The target is a bacterial AP2 domain protein.

Target sequence: MGNEGGIKMTKKALERKLNELSIDKRAYDLNGGLPNETYCIEESNGKWYTYYSERGKRTSFNSFETEEEACQYFLDWLKYIFHI

Starting minibinder sequence: GRLAELLRRLRERAEERPGALLTAEEFEEFRRFYVAAVERYVRARRTDPERADRIKAALGQAVWEIRRLIRDHPDYDRYMEAVRELRALVARAA

All structures here are predicted, and every outcome comes from a computed assessment of the interface rather than a measurement.

Round 1 makes the swap K56E in binder helix 3, where K56 rests against target H83. The swap tends to worsen predicted binding, so the starting design remains the reference, the best design so far. The variant cannot be placed reliably on the target, possibly because the shorter, acidic glutamate offers H83 less nonpolar surface.

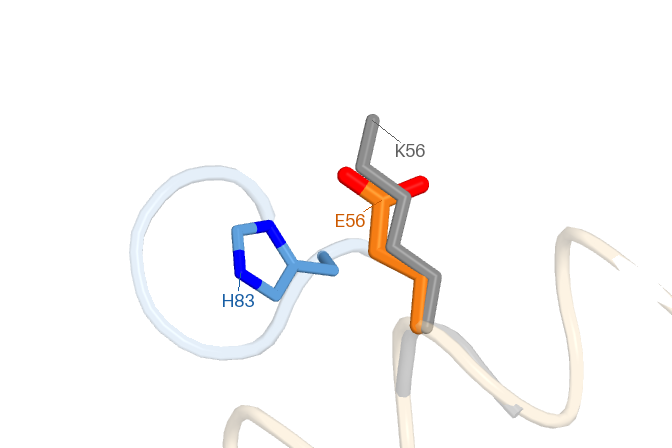
K56E beside target H83, overlaid on the earlier pose, with the old side chain gray, the new one orange and target residues blue. Dashes in these pictures mark polar contacts in a single prediction; the text counts only contacts that most of the models share.

Round 2 combines Y76H and A91E in binder helix 4. Y76 lies against target R55, while A91 has no stable contact. The variant is predicted to bind the target far better and becomes the reference. H76 keeps the packing and adds a hydrogen bond to R55, E91 hydrogen-bonds to target Y80, and binder D77 gains a salt bridge to R55. Polar anchors at well-separated points along the helix may explain the gain, though neither swap can be credited alone.

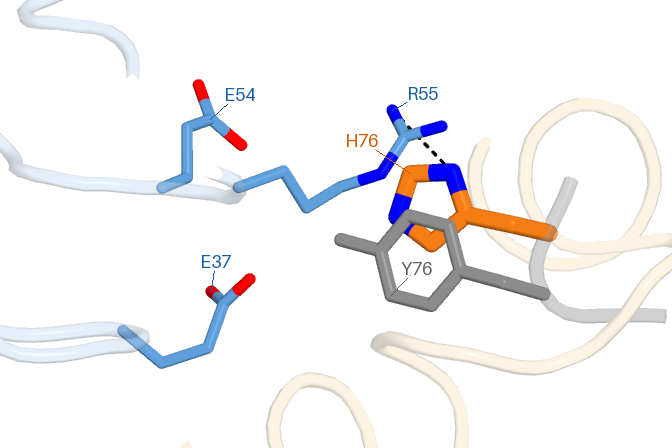
Y76H with target E37, E54 and R55.

Round 3 pairs Q61H with R68E in helix 3. Q61 hydrogen-bonds to target D24, while R68 contacts target E37 and the N36 backbone, close to the like charge of target R26. The pair's effect is to lower predicted affinity, and it is dropped. The binder adopts a different pose, with H61 against target Y39 and Y52 and E68 hydrogen-bonded to target S60. These contacts apparently fail to make up for the original arrangement.

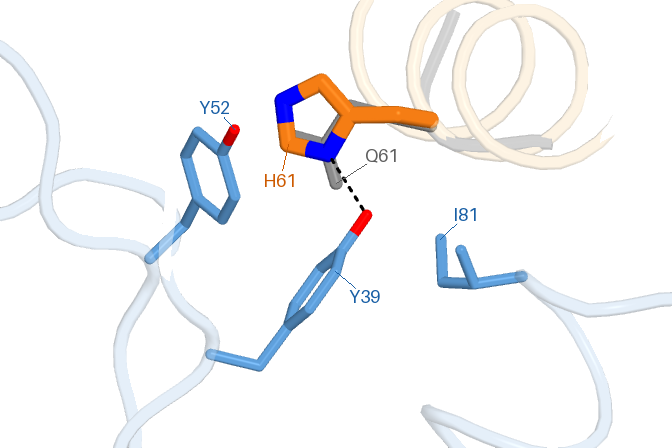
Q61H with target Y39, Y52 and I81, the old binder overlaid on the new pose.

Round 4 introduces R87F in helix 4, where R87 only grazes target I81. Relative to the reference, the swap seems to favor complex formation in the prediction, and it is kept. F87 packs against target Y80, I81 and H83, although binder E65 loses a salt bridge to target R26. An aromatic ring probably suits this largely nonpolar patch better than a charged side chain.

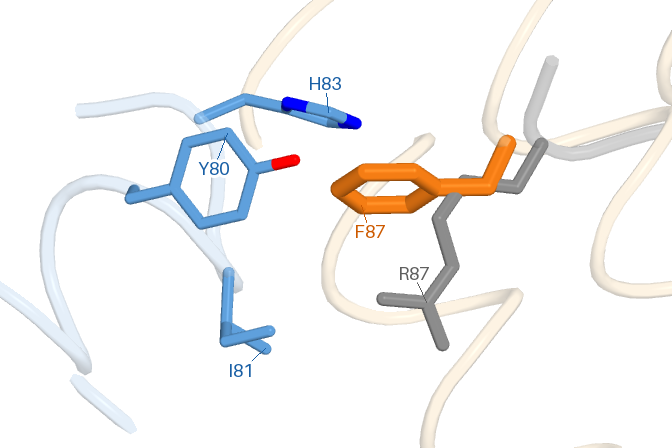
R87F with target Y80, I81 and H83.

Round 5 makes Q61F in helix 3 and F87L and V90Y in helix 4. Q61 bonds to target D24, F87 covers the Y80 patch, and V90 touches target H83. Together the swaps tend to worsen predicted binding sharply and are discarded. F61 meets target I23 and F82, and Y90 stays on H83, but L87 has no lasting contact. Binder E91 and D77 release target Y80 and R55, while E65 regains its salt bridge. A looser hold by helix 4 is one plausible cause.

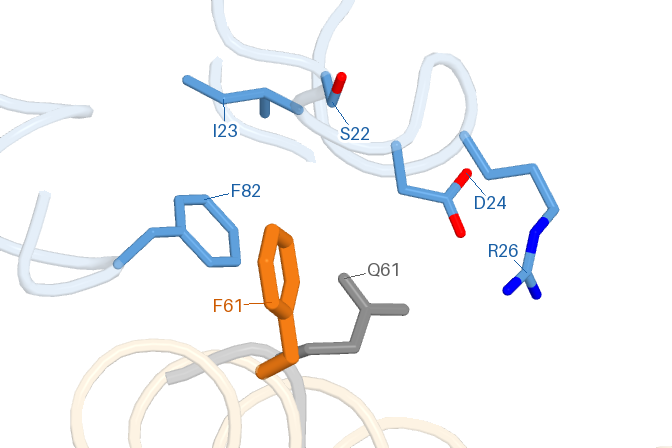
Q61F with target S22, I23, D24, R26 and F82.

Round 6 tests R67N in helix 3, where R67 forms a salt bridge with target E54 and leans on target Y52. The R67N variant is expected to bind far worse, and the reference stands. No dependable pose emerges. Asparagine is short and neutral, so it likely supplies neither the reach nor the charge that this acidic site favors.

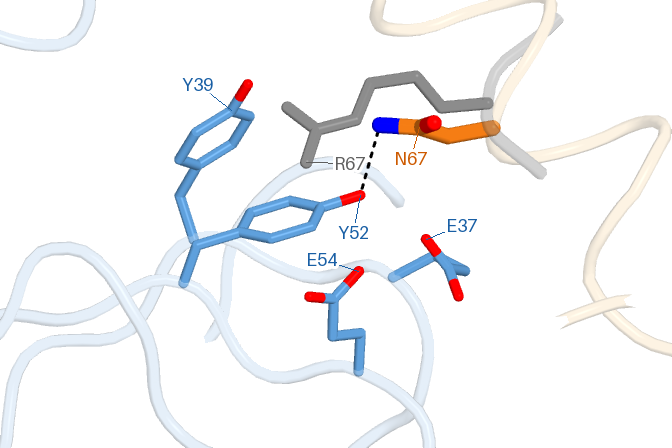
R67N with target E37, Y39, Y52 and E54.

Round 7 combines D77L and F87P in helix 4. D77 pairs with target R55, and F87 sits on target Y80, I81 and H83. What these swaps do is lower modelled affinity steeply, and neither is kept. The binder's placement becomes uncertain. Proline removes the aromatic ring and may distort the helix, while leucine cannot form the salt bridge, but their effects are not separated.

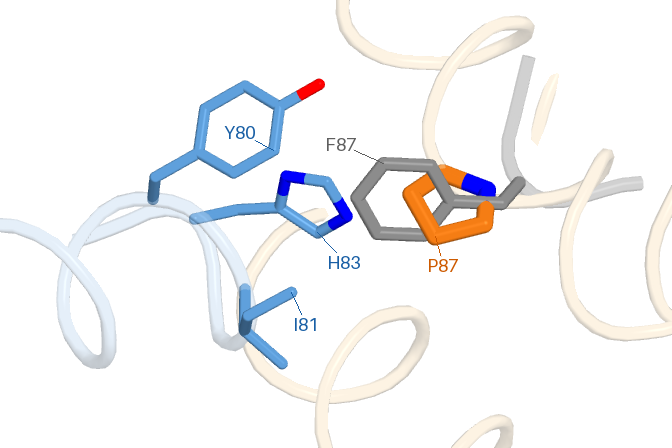
F87P with target Y80, I81 and H83.

Round 8 makes R45K in helix 2, where R45 has no persistent contact with the target. Relative to the reference, the swap seems to strongly disfavor the modelled complex, so R45 stays. K45 keeps the positive charge and likewise has no steady partner on the target. The contacts do not explain this result.

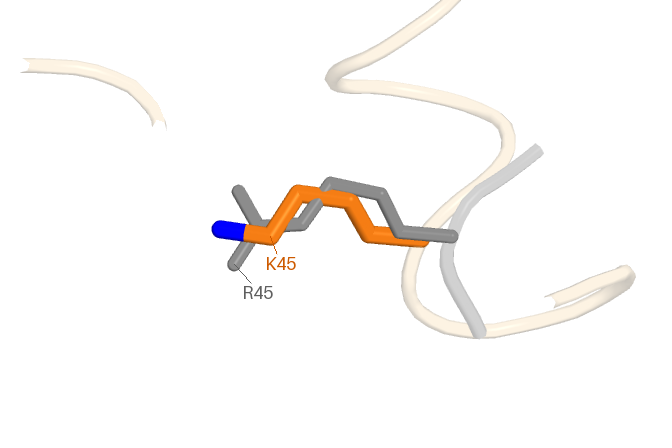
R45K, with no target residue near enough to draw.

Round 9 brings together G1S at the binder's N-terminus, R43A in helix 2 and K56L in helix 3. Of the old residues, only K56 consistently touches the target, at H83. This set tends to improve predicted binding and is carried forward. L56 still packs against H83, and S1 and A43 make no stable contact, while binder H76 and D77 lose their polar bonds to target R55. Leucine may give the histidine ring a better nonpolar partner than lysine or glutamate, though its contribution is not isolated.

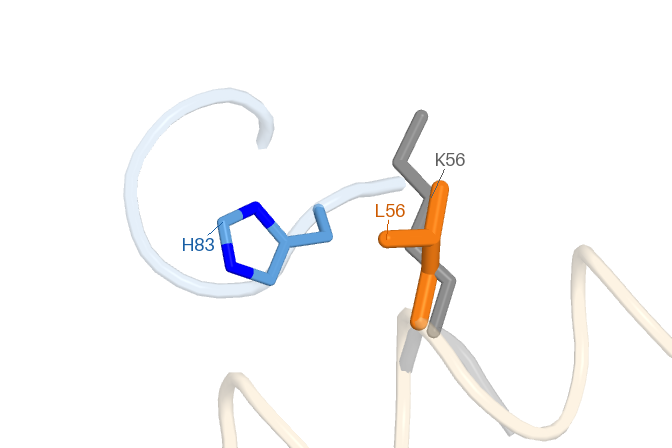
K56L with target H83.

Round 10 pairs R67F with R71H in helix 3. R67 bridges target E37 and E54 and touches Y52, while R71 lies along target N36 and E37 and makes a backbone hydrogen bond with target R55. The variant is predicted to bind far worse and is set aside. It has no well-defined pose, plausibly because the binder loses long, positive side chains facing the target's glutamates.

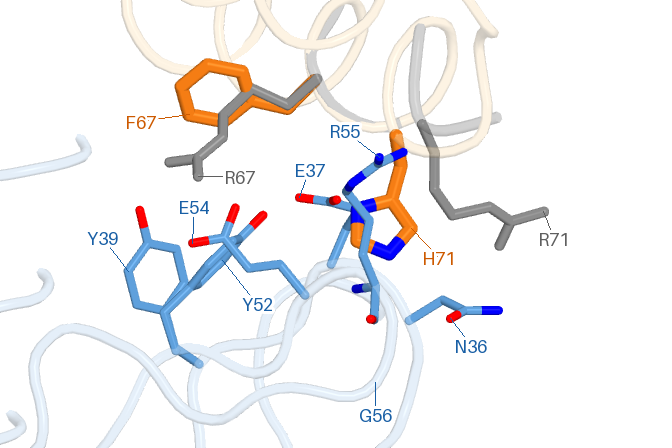
R67F and R71H overlaid on the earlier pose, with target residues including N36, E37, Y52, E54 and R55.

Round 11 makes R68K in helix 3 and D72L in the following loop. R68 rests on target E37 near R26, and D72 brushes target R55. The effect is a large fall in computed affinity, leaving the reference unchanged. K68 still meets E37, but L72 has no steady contact. Binder R71 loses its backbone hydrogen bond with R55 as H76 regains a bond there. The rearrangement around R55 may be costly, and either swap could be responsible.

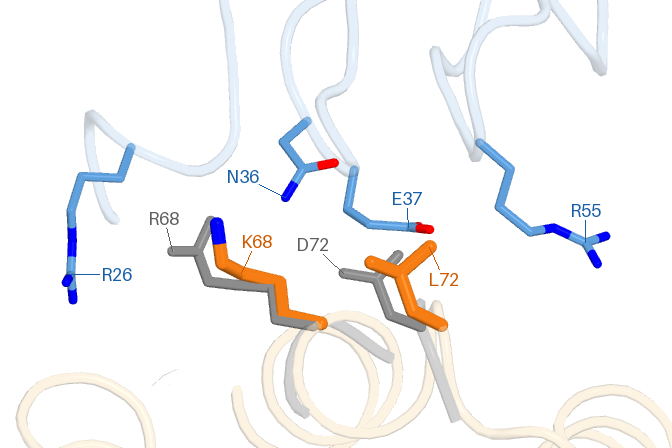
R68K and D72L with target R26, N36, E37 and R55.

Round 12 changes helix 3 with L56N, Q61K and W64N. L56 touches target H83, and Q61 bonds to target D24. W64 nestles against target D24, R26, A27 and F82 and hydrogen-bonds to the E37 backbone. Relative to the reference, the swaps seem to weigh heavily against complex formation in the prediction and are rejected. No reliable docking is found. Lost nonpolar surface at binder positions 56 and 64 is a likely contributor.

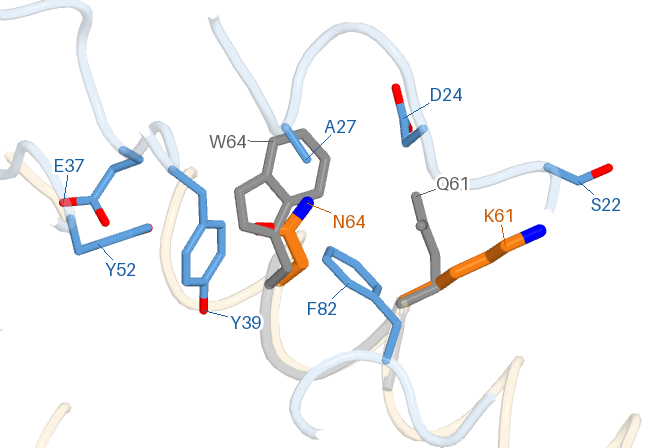
W64N and Q61K overlaid on the earlier pose, with target residues including D24, A27, E37 and F82.

Round 13 combines Q61R, W64F and R68I in the same helix, where Q61 meets target D24, W64 covers the site around target A27 and F82, and R68 touches target E37. The combination tends to worsen predicted binding greatly and is not retained. F64 keeps the packing against target R26, A27 and F82 but loses D24 and the backbone hydrogen bond. R61 and I68 only skim the target, though binder R67 gains a hydrogen bond to target Y52. Phenylalanine's lack of a ring NH may matter, as may either accompanying swap.

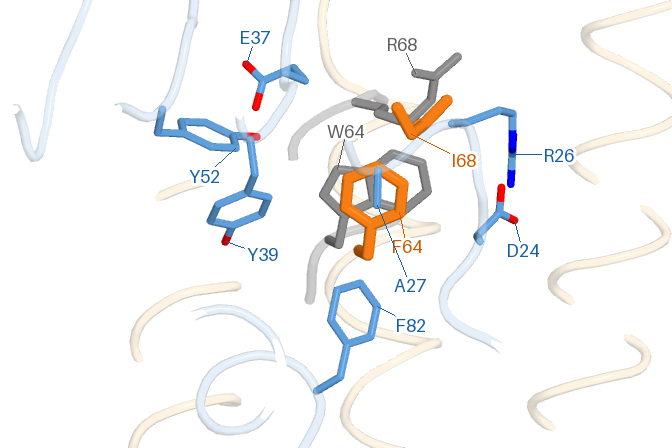
W64F and R68I with target residues including D24, R26, A27, E37 and F82.

Round 14 pairs G60M with R67H in helix 3. G60 lightly contacts target I81, F82 and H83, and R67 engages target E37, E54 and Y52. The variant is expected to bind far worse, so the reference holds. Its position on the target is unresolved. Methionine may crowd a close approach, and the mostly neutral histidine probably cannot replace arginine's salt bridges.

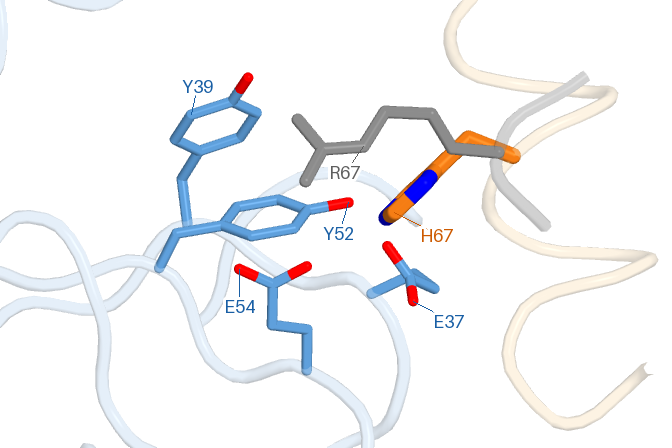
R67H overlaid on the earlier pose, with target E37, Y39, Y52 and E54.

Round 15 tests H76S in helix 4, where H76 lies against target R55. What the swap does to this binder is cut its predicted affinity sharply, and H76 stays. S76 hydrogen-bonds to R55 and binder D77 recovers its salt bridge, but the ring packing and the backbone bond from binder R71 disappear. This suggests that added polar bonds to R55 do not compensate for losing a ring beside it.

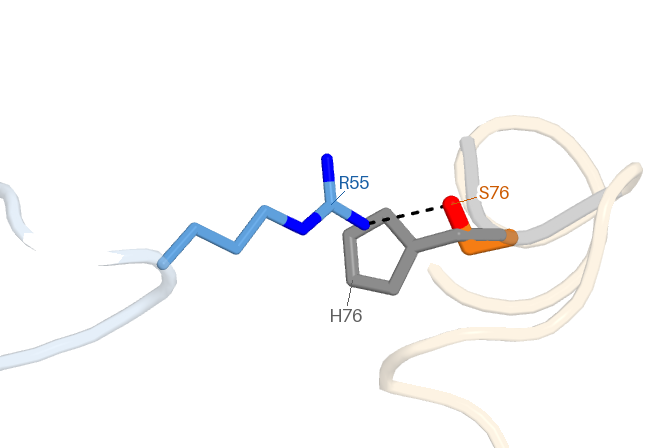
H76S with target R55.

Round 16 makes R71M in helix 3, where R71 contacts target N36 and E37 and has a backbone hydrogen bond with target R55. Relative to the reference, the swap seems to make the modelled complex far less favorable, and it is dropped. M71 preserves the same contacts, so they do not explain the decline. The missing positive charge near E37 is a possible cause.

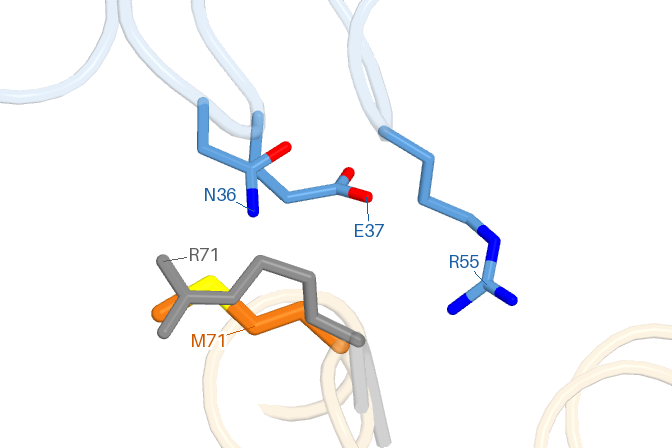
R71M with target N36, E37 and R55.

Round 17 introduces W64N alone in helix 3, replacing the ring that touches target D24, R26, A27 and F82 and bonds to the E37 backbone. This swap tends to worsen predicted binding severely, and W64 is retained. The variant settles into no trustworthy pose. Asparagine can donate a hydrogen bond but probably cannot fill the space, and this swap could by itself account for round 12.

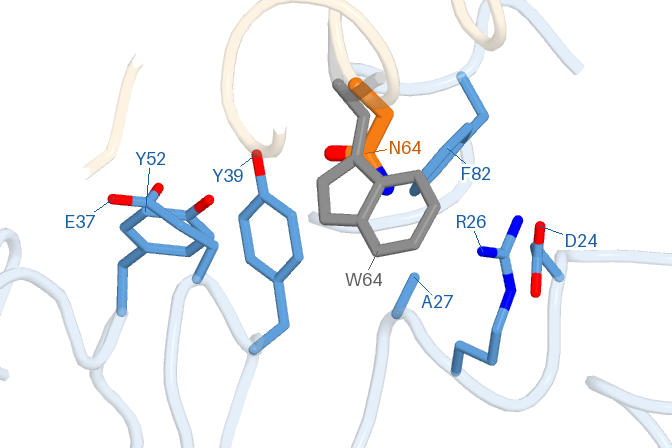
W64N overlaid on the earlier pose, with target residues including D24, R26, A27, E37 and F82.

The best design overall is the round 9 variant, carrying G1S, R43A, K56L, Y76H, R87F and A91E. It is predicted to bind far better than the starting design, and its interface is modelled with confidence.

Final sequence: SRLAELLRRLRERAEERPGALLTAEEFEEFRRFYVAAVERYVAARRTDPERADRILAALGQAVWEIRRLIRDHPDHDRYMEAVRELFALVERAA

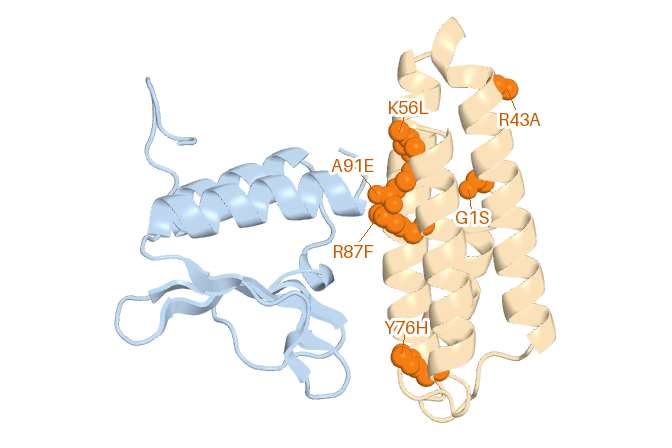
The final complex, with the target pale blue, the binder pale orange and side chains that differ from the start shown as orange spheres.

The predictions favor a binder anchored through helix 3. At position 64 they favor tryptophan, which combines broad packing around target A27 and F82 with a hydrogen bond to the E37 backbone. Arginine suits position 67, facing target E37 and E54, and position 71, alongside target N36 and E37. Binder L56, G60, Q61 and R68 also appear worth keeping, though the evidence comes from combined swaps. On helix 4, the predictions favor phenylalanine at 87 against target Y80 and H83, histidine at 76 against target R55 and, less certainly, glutamate at 91 bonded to Y80.

They disfavor shrinking the binder's rings at 64, 76 or 87, removing the positive charge at 67 or 71, placing glutamate at 56 and, probably, putting proline in helix 4. Even conservative swaps away from the interface call for caution, since R45K carries a large predicted cost without any evident change in contacts.